# Editing a nanobody against fatty acid-binding protein 5

The target was fatty acid-binding protein 5, a small β-barrel protein that carries fatty acids inside cells. The site lay mostly on its β-strands, a surface rich in threonine, serine and asparagine with a few hydrophobic and charged side chains.

Target sequence: MASLKDLEGKWRLMESHGFEEYMKELGVGLALRKMAAMAKPDCIITCDGNNITVKTESTVKTTVFSCNLGEKFDETTADGRKTETVCTFQDGALVQHQQWDGKESTITRKLKDGKMIVECVMNNATCTRVYEKVQ

Starting nanobody (VHH): QVQLVESGGGLVQPGGSLRLSCAASGFPVTEYWMYWVRQAPGKGPEWLSHMNDDGSTIKYTDSVKGRFTISRDNAKNTLYLQMNSLKPDDTAVYYCVANDVYGDLRRYWGQGTQVTVSS

Co-folded model of the target and the binder:
Amino acid sequence: MASLKDLEGKWRLMESHGFEEYMKELGVGLALRKMAAMAKPDCIITCDGNNITVKTESTVKTTVFSCNLGEKFDETTADGRKTETVCTFQDGALVQHQQWDGKESTITRKLKDGKMIVECVMNNATCTRVYEKVQ
Amino acid sequence: QVQLVESGGGLVQPGGSLRLSCAASGFPVTEYWMYWVRQAPGKGPEWLSHMNDDGSTIKYTDSVKGRFTISRDNAKNTLYLQMNSLKPDDTAVYYCVANDVYGDLRRYWGQGTQVTVSS
């Protein structure tokens, strides 16, 4: 059974499906969408009990956040949104729920077949990104 | 080598105050995310507060908001936790933790300092 600890480590993006449509739904401009679609970021996750830190590194931008599961925090996203965010661990997945300006988006991270599957949802836009563990 | 040494703990009455210090060596406190964490007997760690590397972001868990204040003195390479309005439930060992956010997010722990709040 997958646990939060199983998501810990350094992960590299290998596949991306629907990311431009998701970013368009977020309101990301064309130039940034094109640049972000070409990026192959690394994601580093560290977990200690209920505290997590998530770092996303790319040639476009690096972001880091740290939070306690279940506690709201102010997040500045890679695309510049200022969100109220809560991270929880549910049904084997790390769920990051973002709210801003009456809008919302959910990013879900889970293990499948040794890969980290990241699903991003806003309204009708759904994105799937697949990361592999850096050896 | 990264080292963190906490001090300033002790016995205090409810409603009292203490200031904890965390002396850091082997790295500048301005290049790491710094945390205060406590552990009460028989309980898991509770992550109380953190300050990012440039000091622009400070966060607190709900149980300590308004009572505890995280700060640092860059010249002394020292992190502080000012604890006011102390309650018996604040009794714990308090740890300083440094997070290597420019690297692979390794965390380094101090040895802790005991705080006891009782009548």
């Amino acid at each position: 059974m997958a646990s939060l600890k199983d998501l810990e480590g350094k992960w590299r993006l290998m596949e991306s499906h629907g990311f431009e449509e998701y970013m368009k739904e977020l309101g990301v401009g064309l130039a940034l969408r094109k640049m972000a679609a070409m990026a192959k970021p690394d994601c580093i996750i560290t977990c200690d009990g209920n505290n997590i830190t998530v770092k996303t590194e790319s040639t476009v931008k690096t972001t880091v956040f740290s939070c306690n599961l279940g506690e709201k925090f102010d997040e500045t996203t890679a695309d510049g949104r200022k969100t109220e965010t809560v991270c929880t661990f549910q049904d084997g997945a790390l769920v990051q729920h973002q709210q801003w300006d009456g809008k919302e988006s959910t990013i879900t991270r889970k293990l499948k077949d040794g890969k980290m599957i990241v699903e991003c949802v806003m309204n009708n836009a759904t994105c799937t990104r697949v990361y592999e563990k850096v050896q | 080598q990264v080292q963190l040494v906490e001090s300033g703990g002790g016995l205090v009455q409810p409603g009292g105050s203490l200031r904890l210090s965390c002396a850091a060596s082997g790295f500048p406190v301005t290049e790491y995310w710094m945390y205060w964490v406590r552990q009460a007997p028989g309980k898991g760690p509770e992550w109380l507060s953190h300050m990012n590397d440039d000091g622009s972001t400070i966060k607190y868990t709900d149980s300590v908001k308004g009572r505890f204040t995280i700060s640092r003195d860059n010249a002394k390479n020292t992190l502080y936790l000012q604890m006011n309005s102390l309650k018996p439930d604040d009794t714990a060992v308090y740890y300083c933790v440094a997070n290597d956010v420019y690297g692979d997010l390794r965390r380094y722990w101090g040895q802790g300092t005991q705080v006891t709040v009782s009548s």

All structures and outcomes here came from computational prediction, and none was measured in an experiment. Each variant was made from the best design so far, called the parent. Residues are numbered sequentially along each chain, without an antibody scheme, and every edit was in the nanobody.

## 1. D104W

D104W was expected to hurt badly. In the parent, this CDR3 aspartate only grazed target K10, I44 and T46, yet with tryptophan the nanobody could not be placed reliably. The large ring may have crowded the site, or the aspartate may have supported the loop's shape.

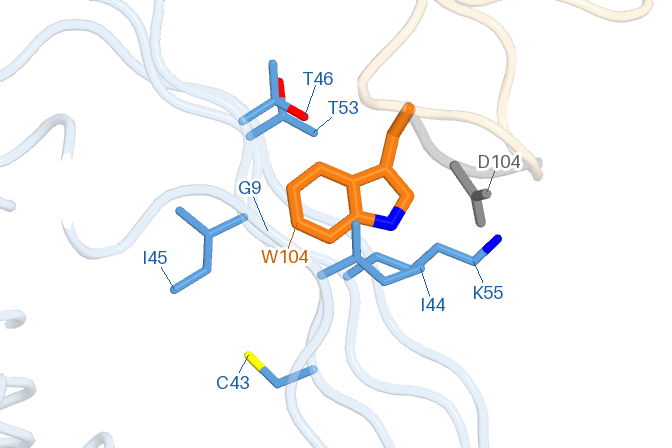
D104W laid onto the parent's pose near target I44, T46 and K55, with the old side chain gray, the new one orange and target residues blue. Each close-up shows one of several predicted models, with close polar atoms joined by dashes; the discussion ignores those that don't recur across predictions.

## 2. G103A

G103A, also in CDR3, was expected to hurt. Glycine and alanine both made a backbone hydrogen bond to target K55, so the contacts did not explain the loss. The loop may have favored a backbone conformation that glycine adopts more easily.

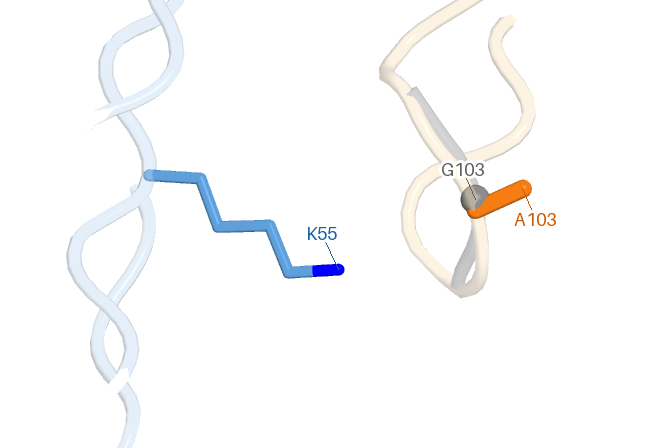
G103A beside target K55.

## 3. G103L

With G103L, the expected harm was large. The parent's backbone bond to target K55 gave way to an uncertain complex. Leucine fared worse than alanine, which suggested that this part of CDR3 had little tolerance for a side chain.

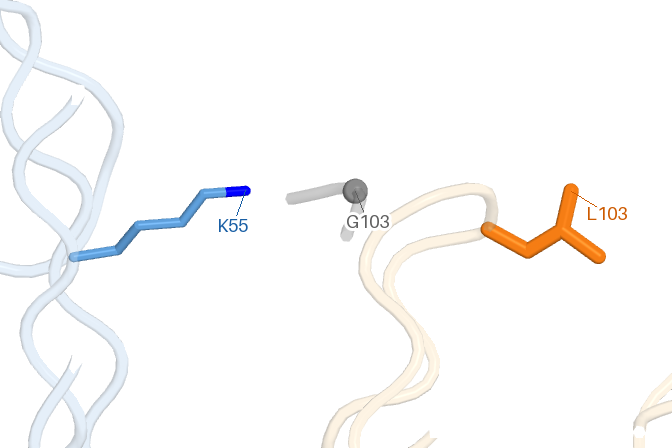
G103L overlaid on the parent's pose beside target K55.

## 4. Y35P

Y35P was expected to hurt severely. The CDR1 tyrosine had rested against target S66 and hydrogen-bonded to it, whereas the variant had no dependable placement. Proline lacks both the aromatic ring and the hydroxyl, and it may also have distorted the nanobody's backbone.

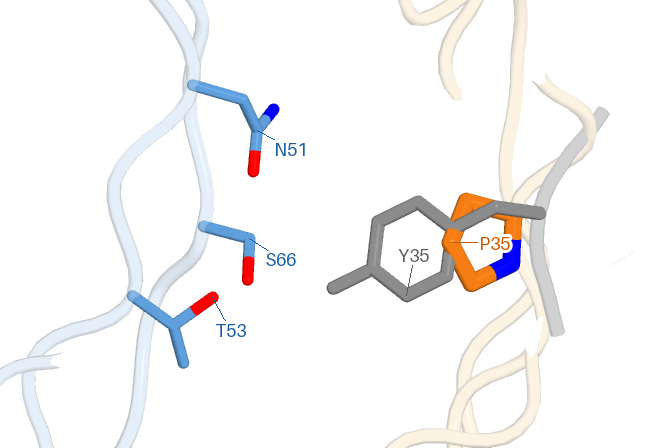
Y35P with target N51, T53 and S66.

## 5. G103R+D104F+L105I

Together, G103R+D104F+L105I were expected to hurt greatly. In the parent's CDR3, G103 bonded to target K55, while L105 nestled among target I44, T46, T53 and K55 and made a backbone bond to T46. No credible complex emerged for the variant. Replacing G103 or D104 had already been costly, so the isoleucine could not be judged separately.

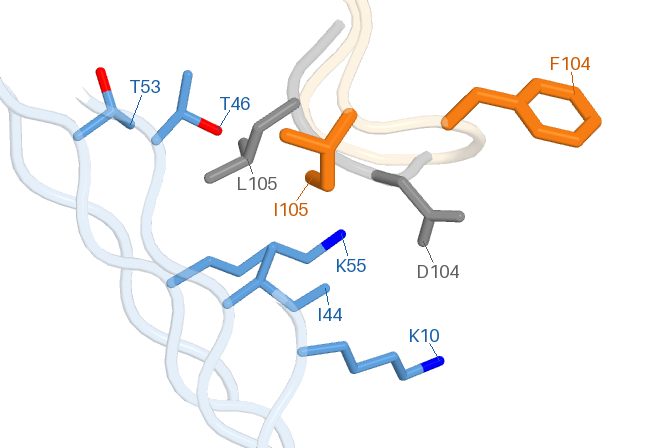
L105I and D104F laid onto the parent's pose near target K10, I44, T46, T53 and K55.

## 6. D104Y

D104Y was expected to do substantial harm. As with tryptophan, an aromatic ring replaced an aspartate in marginal contact with target K10, I44 and T46, and the docking became uncertain. A residue with little direct contact was evidently not always free to change.

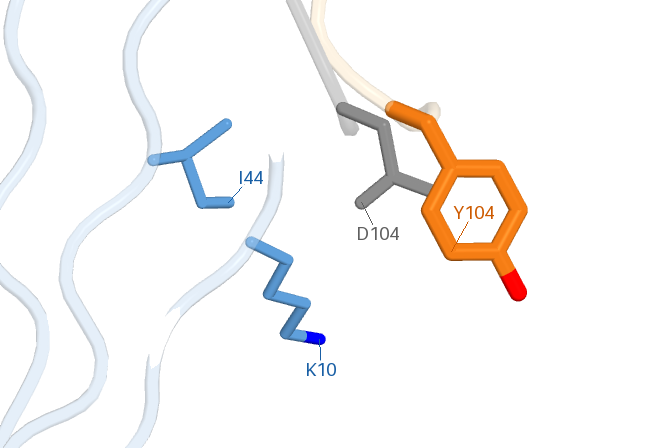
D104Y superimposed on the parent's pose near target K10 and I44.

## 7. W33N

W33N was expected to hurt heavily. The CDR1 tryptophan had lain across target V64, F65 and S66, and without it the nanobody found no reliable position. A small, polar asparagine probably could not cover this partly hydrophobic stretch of strand.

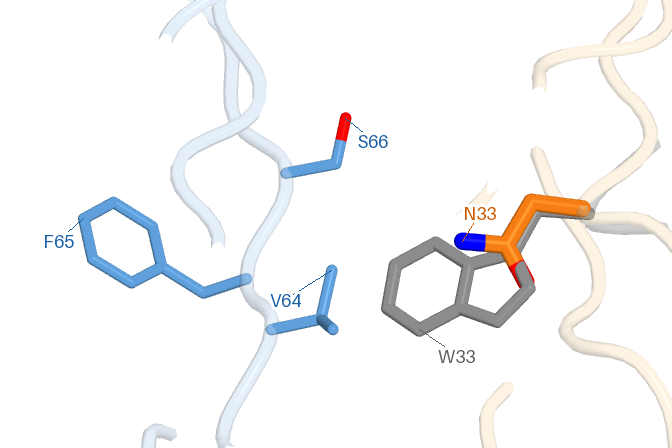
W33N laid onto the parent's pose by target V64, F65 and S66.

## 8. T30S+Y32M+N99L

T30S+Y32M+N99L was expected to help, and it became the parent. In CDR3, N99 had hydrogen-bonded to target T53, and L99 leaned against that residue instead. Threonine carries a methyl group as well as a hydroxyl, so it can suit a nonpolar partner. CDR1 positions 30 and 32 had no consistent target contact before or after.

Nanobody R107 lost its salt bridge to target D48 but gained a hydrogen bond to T46 and close contact with T46 and C47. Nanobody H50 loosened its contact with target S66. N99L was the most direct interface change, but no variant isolated its contribution.

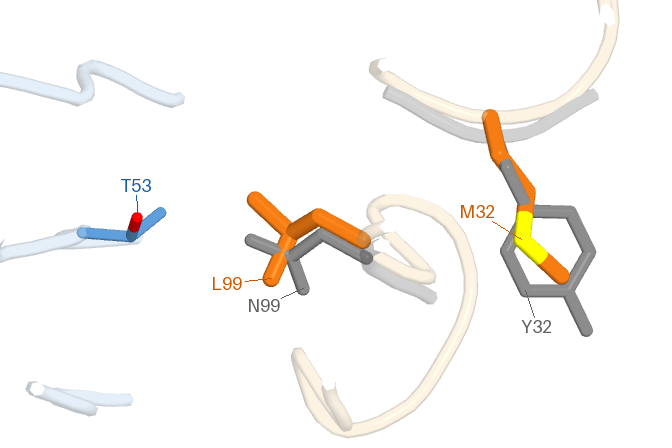
N99L and Y32M, shown with target T53.

## 9. Y35W+K59H+R107L

Against the new parent, Y35W+K59H+R107L was expected to hurt badly. Y35 had bonded to target S66, and K59 in CDR2 had brushed target D74. R107 in CDR3 had hydrogen-bonded to target T46, N51 and T53 while lying along T46, C47 and D48. The variant could not be docked with confidence. Leucine's inability to make those side-chain bonds was one plausible cause.

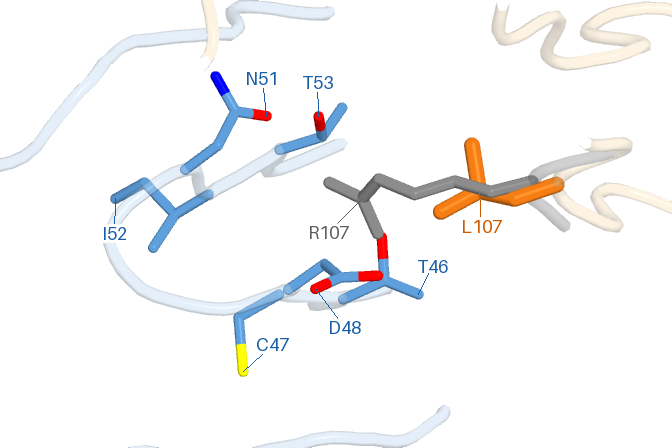
R107L overlaid on the parent's pose near target T46, D48, N51 and T53.

## 10. L105S

L105S was expected to hurt greatly. Leucine had filled the patch formed by target I44, T46, T53 and K55, whereas serine only skimmed I44, T46 and K55. Nanobody G103 also lost its backbone bond to K55, and a new contact between nanobody V101 and target V64 did not compensate. The patch appeared to need more nonpolar bulk than serine offered.

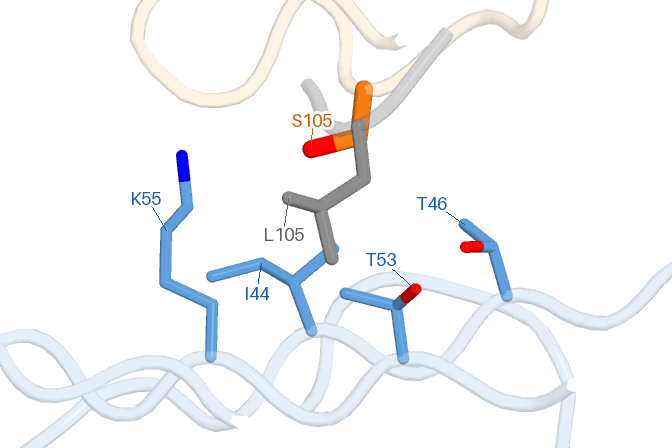
L105S with target I44, T46, T53 and K55.

## 11. Y35W+G103S+R107N

Severe harm was expected from Y35W+G103S+R107N. The original residues had hydrogen-bonded to the target, Y35 to S66, G103 to K55, and R107 to T46, N51 and T53. The variant gave no trustworthy complex, and any of the edits could have been responsible.

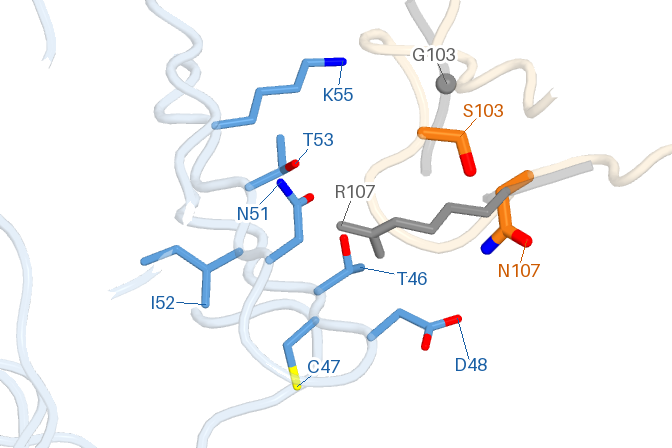
R107N and G103S laid onto the parent's pose near target T46, N51, T53 and K55.

## 12. R107M

On its own, R107M was expected to hurt severely. Arginine's bonds to target T46, N51 and T53 gave way to an unresolved placement. Methionine is long and flexible but lacks the charged, hydrogen-donating tip, so length alone seemed insufficient here.

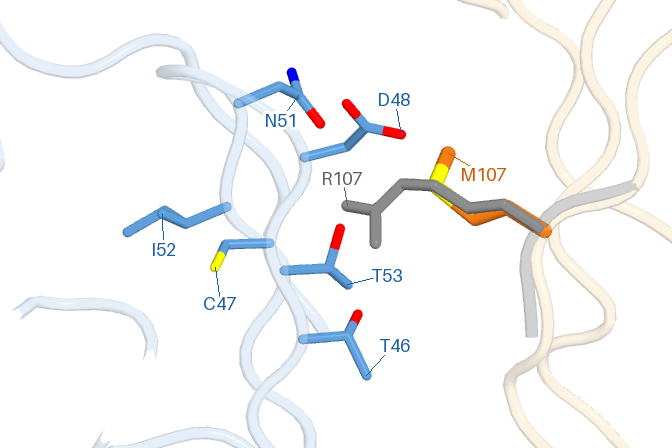
R107M superimposed on the parent's pose near target T46, D48, N51 and T53.

## 13. W33L+H50L+Y102W

W33L+H50L+Y102W was expected to hurt by a wide margin. W33 had covered target V64, F65 and S66, while H50 in CDR2 and Y102 in CDR3 had only faint contact with target S66 and K55, respectively. The variant's position was uncertain. Loss of the broad ring at 33 would fit the W33N result, though the other edits may have contributed.

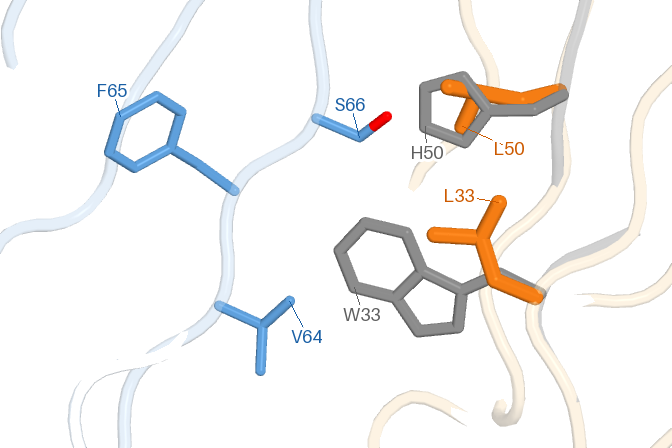
W33L and H50L laid onto the parent's pose by target V64, F65 and S66.

## 14. Y102R

Y102R was expected to help, and it was carried forward into the next parent. Arginine, like tyrosine, only grazed target K55, so the local contacts did not explain the gain. Elsewhere, nanobody K59 regained a hydrogen bond to the backbone of target D74 that the starting design had made. The benefit may have been indirect, through a small change in how the nanobody sat.

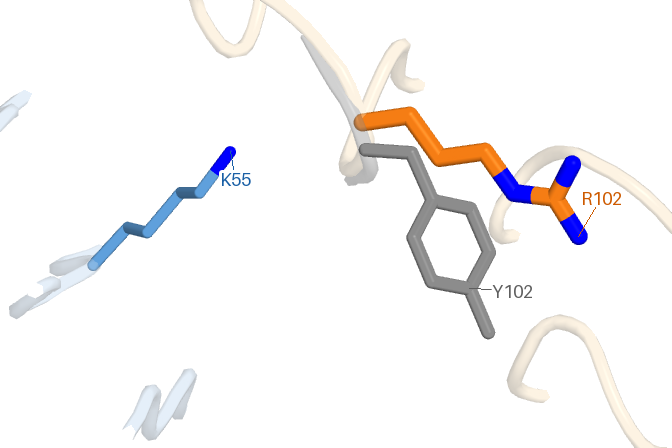
Y102R beside target K55.

## 15. Y35F+L99Y+V101I

The combination Y35F+L99Y+V101I was expected to hurt badly. In the parent, Y35 bonded to target S66, L99 rested on target T53, and the V101 backbone in CDR3 bonded to target K55. No reliable arrangement was found for the variant. The missing hydroxyl at 35 and the added bulk in CDR3 were both possible causes.

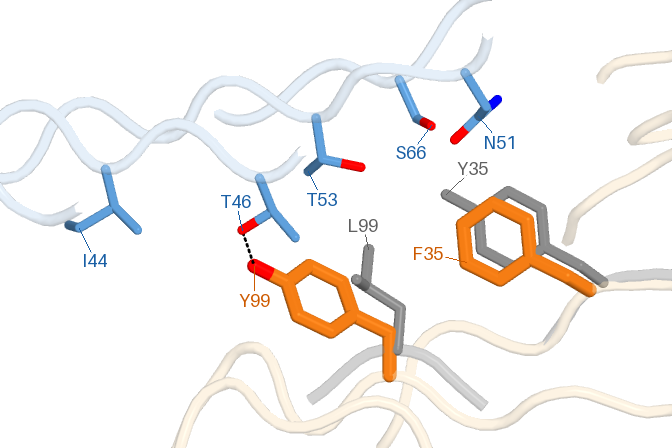
Y35F and L99Y with target I44, T46, N51, T53 and S66.

## 16. L99Q+L105F+R107K

Large harm was expected from L99Q+L105F+R107K. Q99 still lay against target T53, and F105 kept leucine's neighbors while also reaching target V64. K107 bonded to target T46 and formed a salt bridge with D48, but lacked arginine's bonds to N51 and T53.

Nanobody H50 settled against target S66, while G103 lost its backbone bond to target K55. The new contacts apparently did not make up for the lost hydrogen bonds, although no single edit could be blamed.

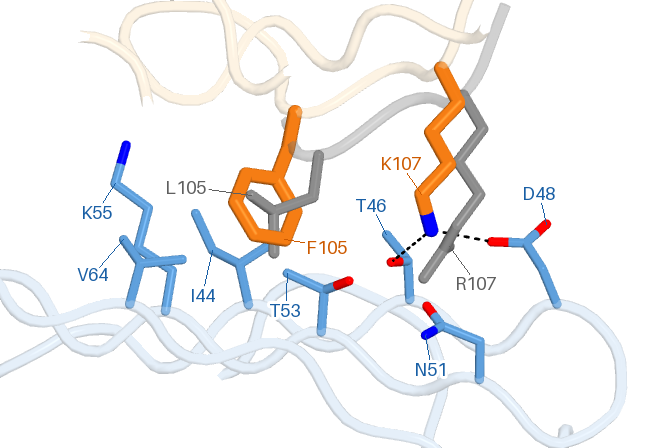
L105F and R107K with target I44, T46, D48, N51, T53, K55 and V64.

## 17. R107N

R107N alone was expected to hurt greatly. Without arginine's bonds to target T46, N51 and T53, the complex was again poorly defined. Asparagine can form hydrogen bonds, but it is uncharged and was probably too short to span these residues. Taken with R107M, this pointed to a need for both reach and a polar tip.

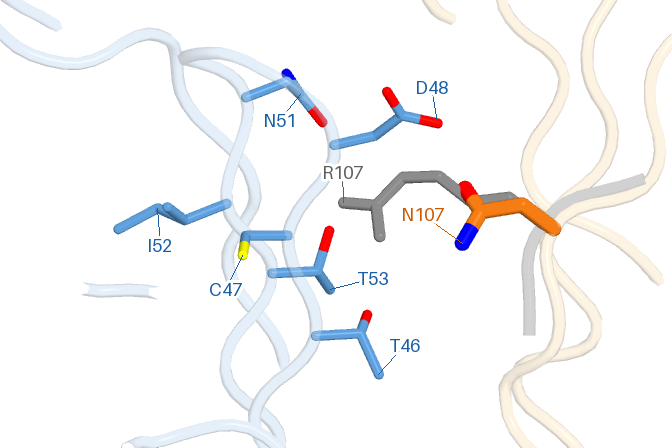
R107N overlaid on the parent's pose near target T46, D48, N51 and T53.

## 18. Y35F+K59R+L105Y

Y35F+K59R+L105Y was expected to hurt heavily. F35 touched target S66 without tyrosine's hydrogen bond, and R59 preserved the bond to the backbone of target D74. Y105 retained close contact only with target I44 and lost the backbone bond to T46.

Nanobody G103 lost its bond to target K55, and R107 no longer lay snugly against target T46, though H50 gained contact with target S66. Tyrosine may have fitted the leucine's patch poorly and displaced CDR3, but its effect was not isolated.

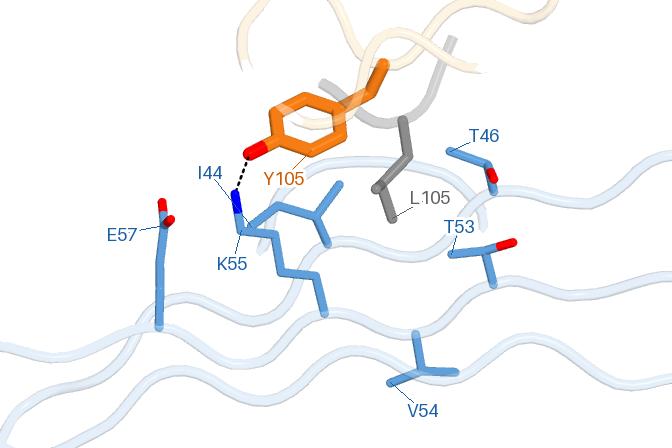
L105Y with target I44, T46, T53 and K55.

## The best design and what the target favored

The best design was variant 14, which carried T30S+Y32M+N99L+Y102R. Its interface was predicted with confidence and was expected to be far better than that of the starting nanobody.

Final sequence: QVQLVESGGGLVQPGGSLRLSCAASGFPVSEMWMYWVRQAPGKGPEWLSHMNDDGSTIKYTDSVKGRFTISRDNAKNTLYLQMNSLKPDDTAVYYCVALDVRGDLRRYWGQGTQVTVSS

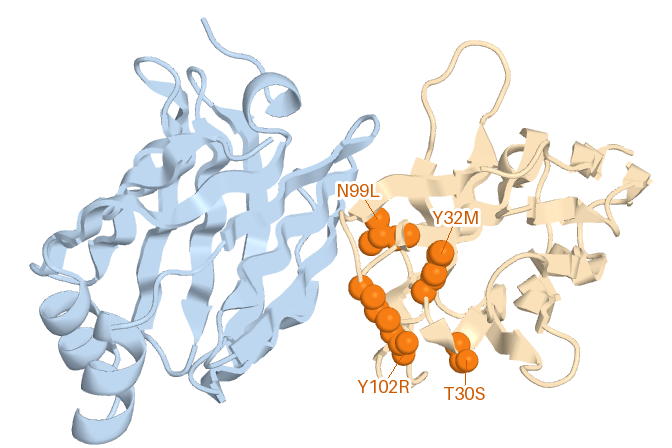
The whole final complex, with the target pale blue, the nanobody pale orange and side chains that differ from the start as orange spheres.

The predictions favored a CDR3 lying closely along the target's strands. Position 105 was best served by leucine, a medium-sized nonpolar side chain, against target I44, T46, T53 and K55. Position 107 called for arginine, whose long chain and branched tip linked target T46, N51 and T53. The backbones of V101 and G103 held target K55. Leucine at 99 against target T53 belonged to a favorable combination, and arginine at 102 helped despite little direct contact.

Outside CDR3, the predictions favored the broad ring of W33 over target V64, F65 and S66, with Y35 hydrogen-bonding to S66. K59 bonded to the backbone of target D74. The framework also took part, although it was never edited: W47 met target D48, N51 and N68, T61 bonded to target E71, and W109 bonded to target D48.

The predictions argued against adding a side chain at 103, placing aromatics at 104, shrinking W33 or L105, putting proline at 35, or replacing R107. Aromatics at 105 and other rings at 35 also fared poorly, though they were tried only alongside other edits.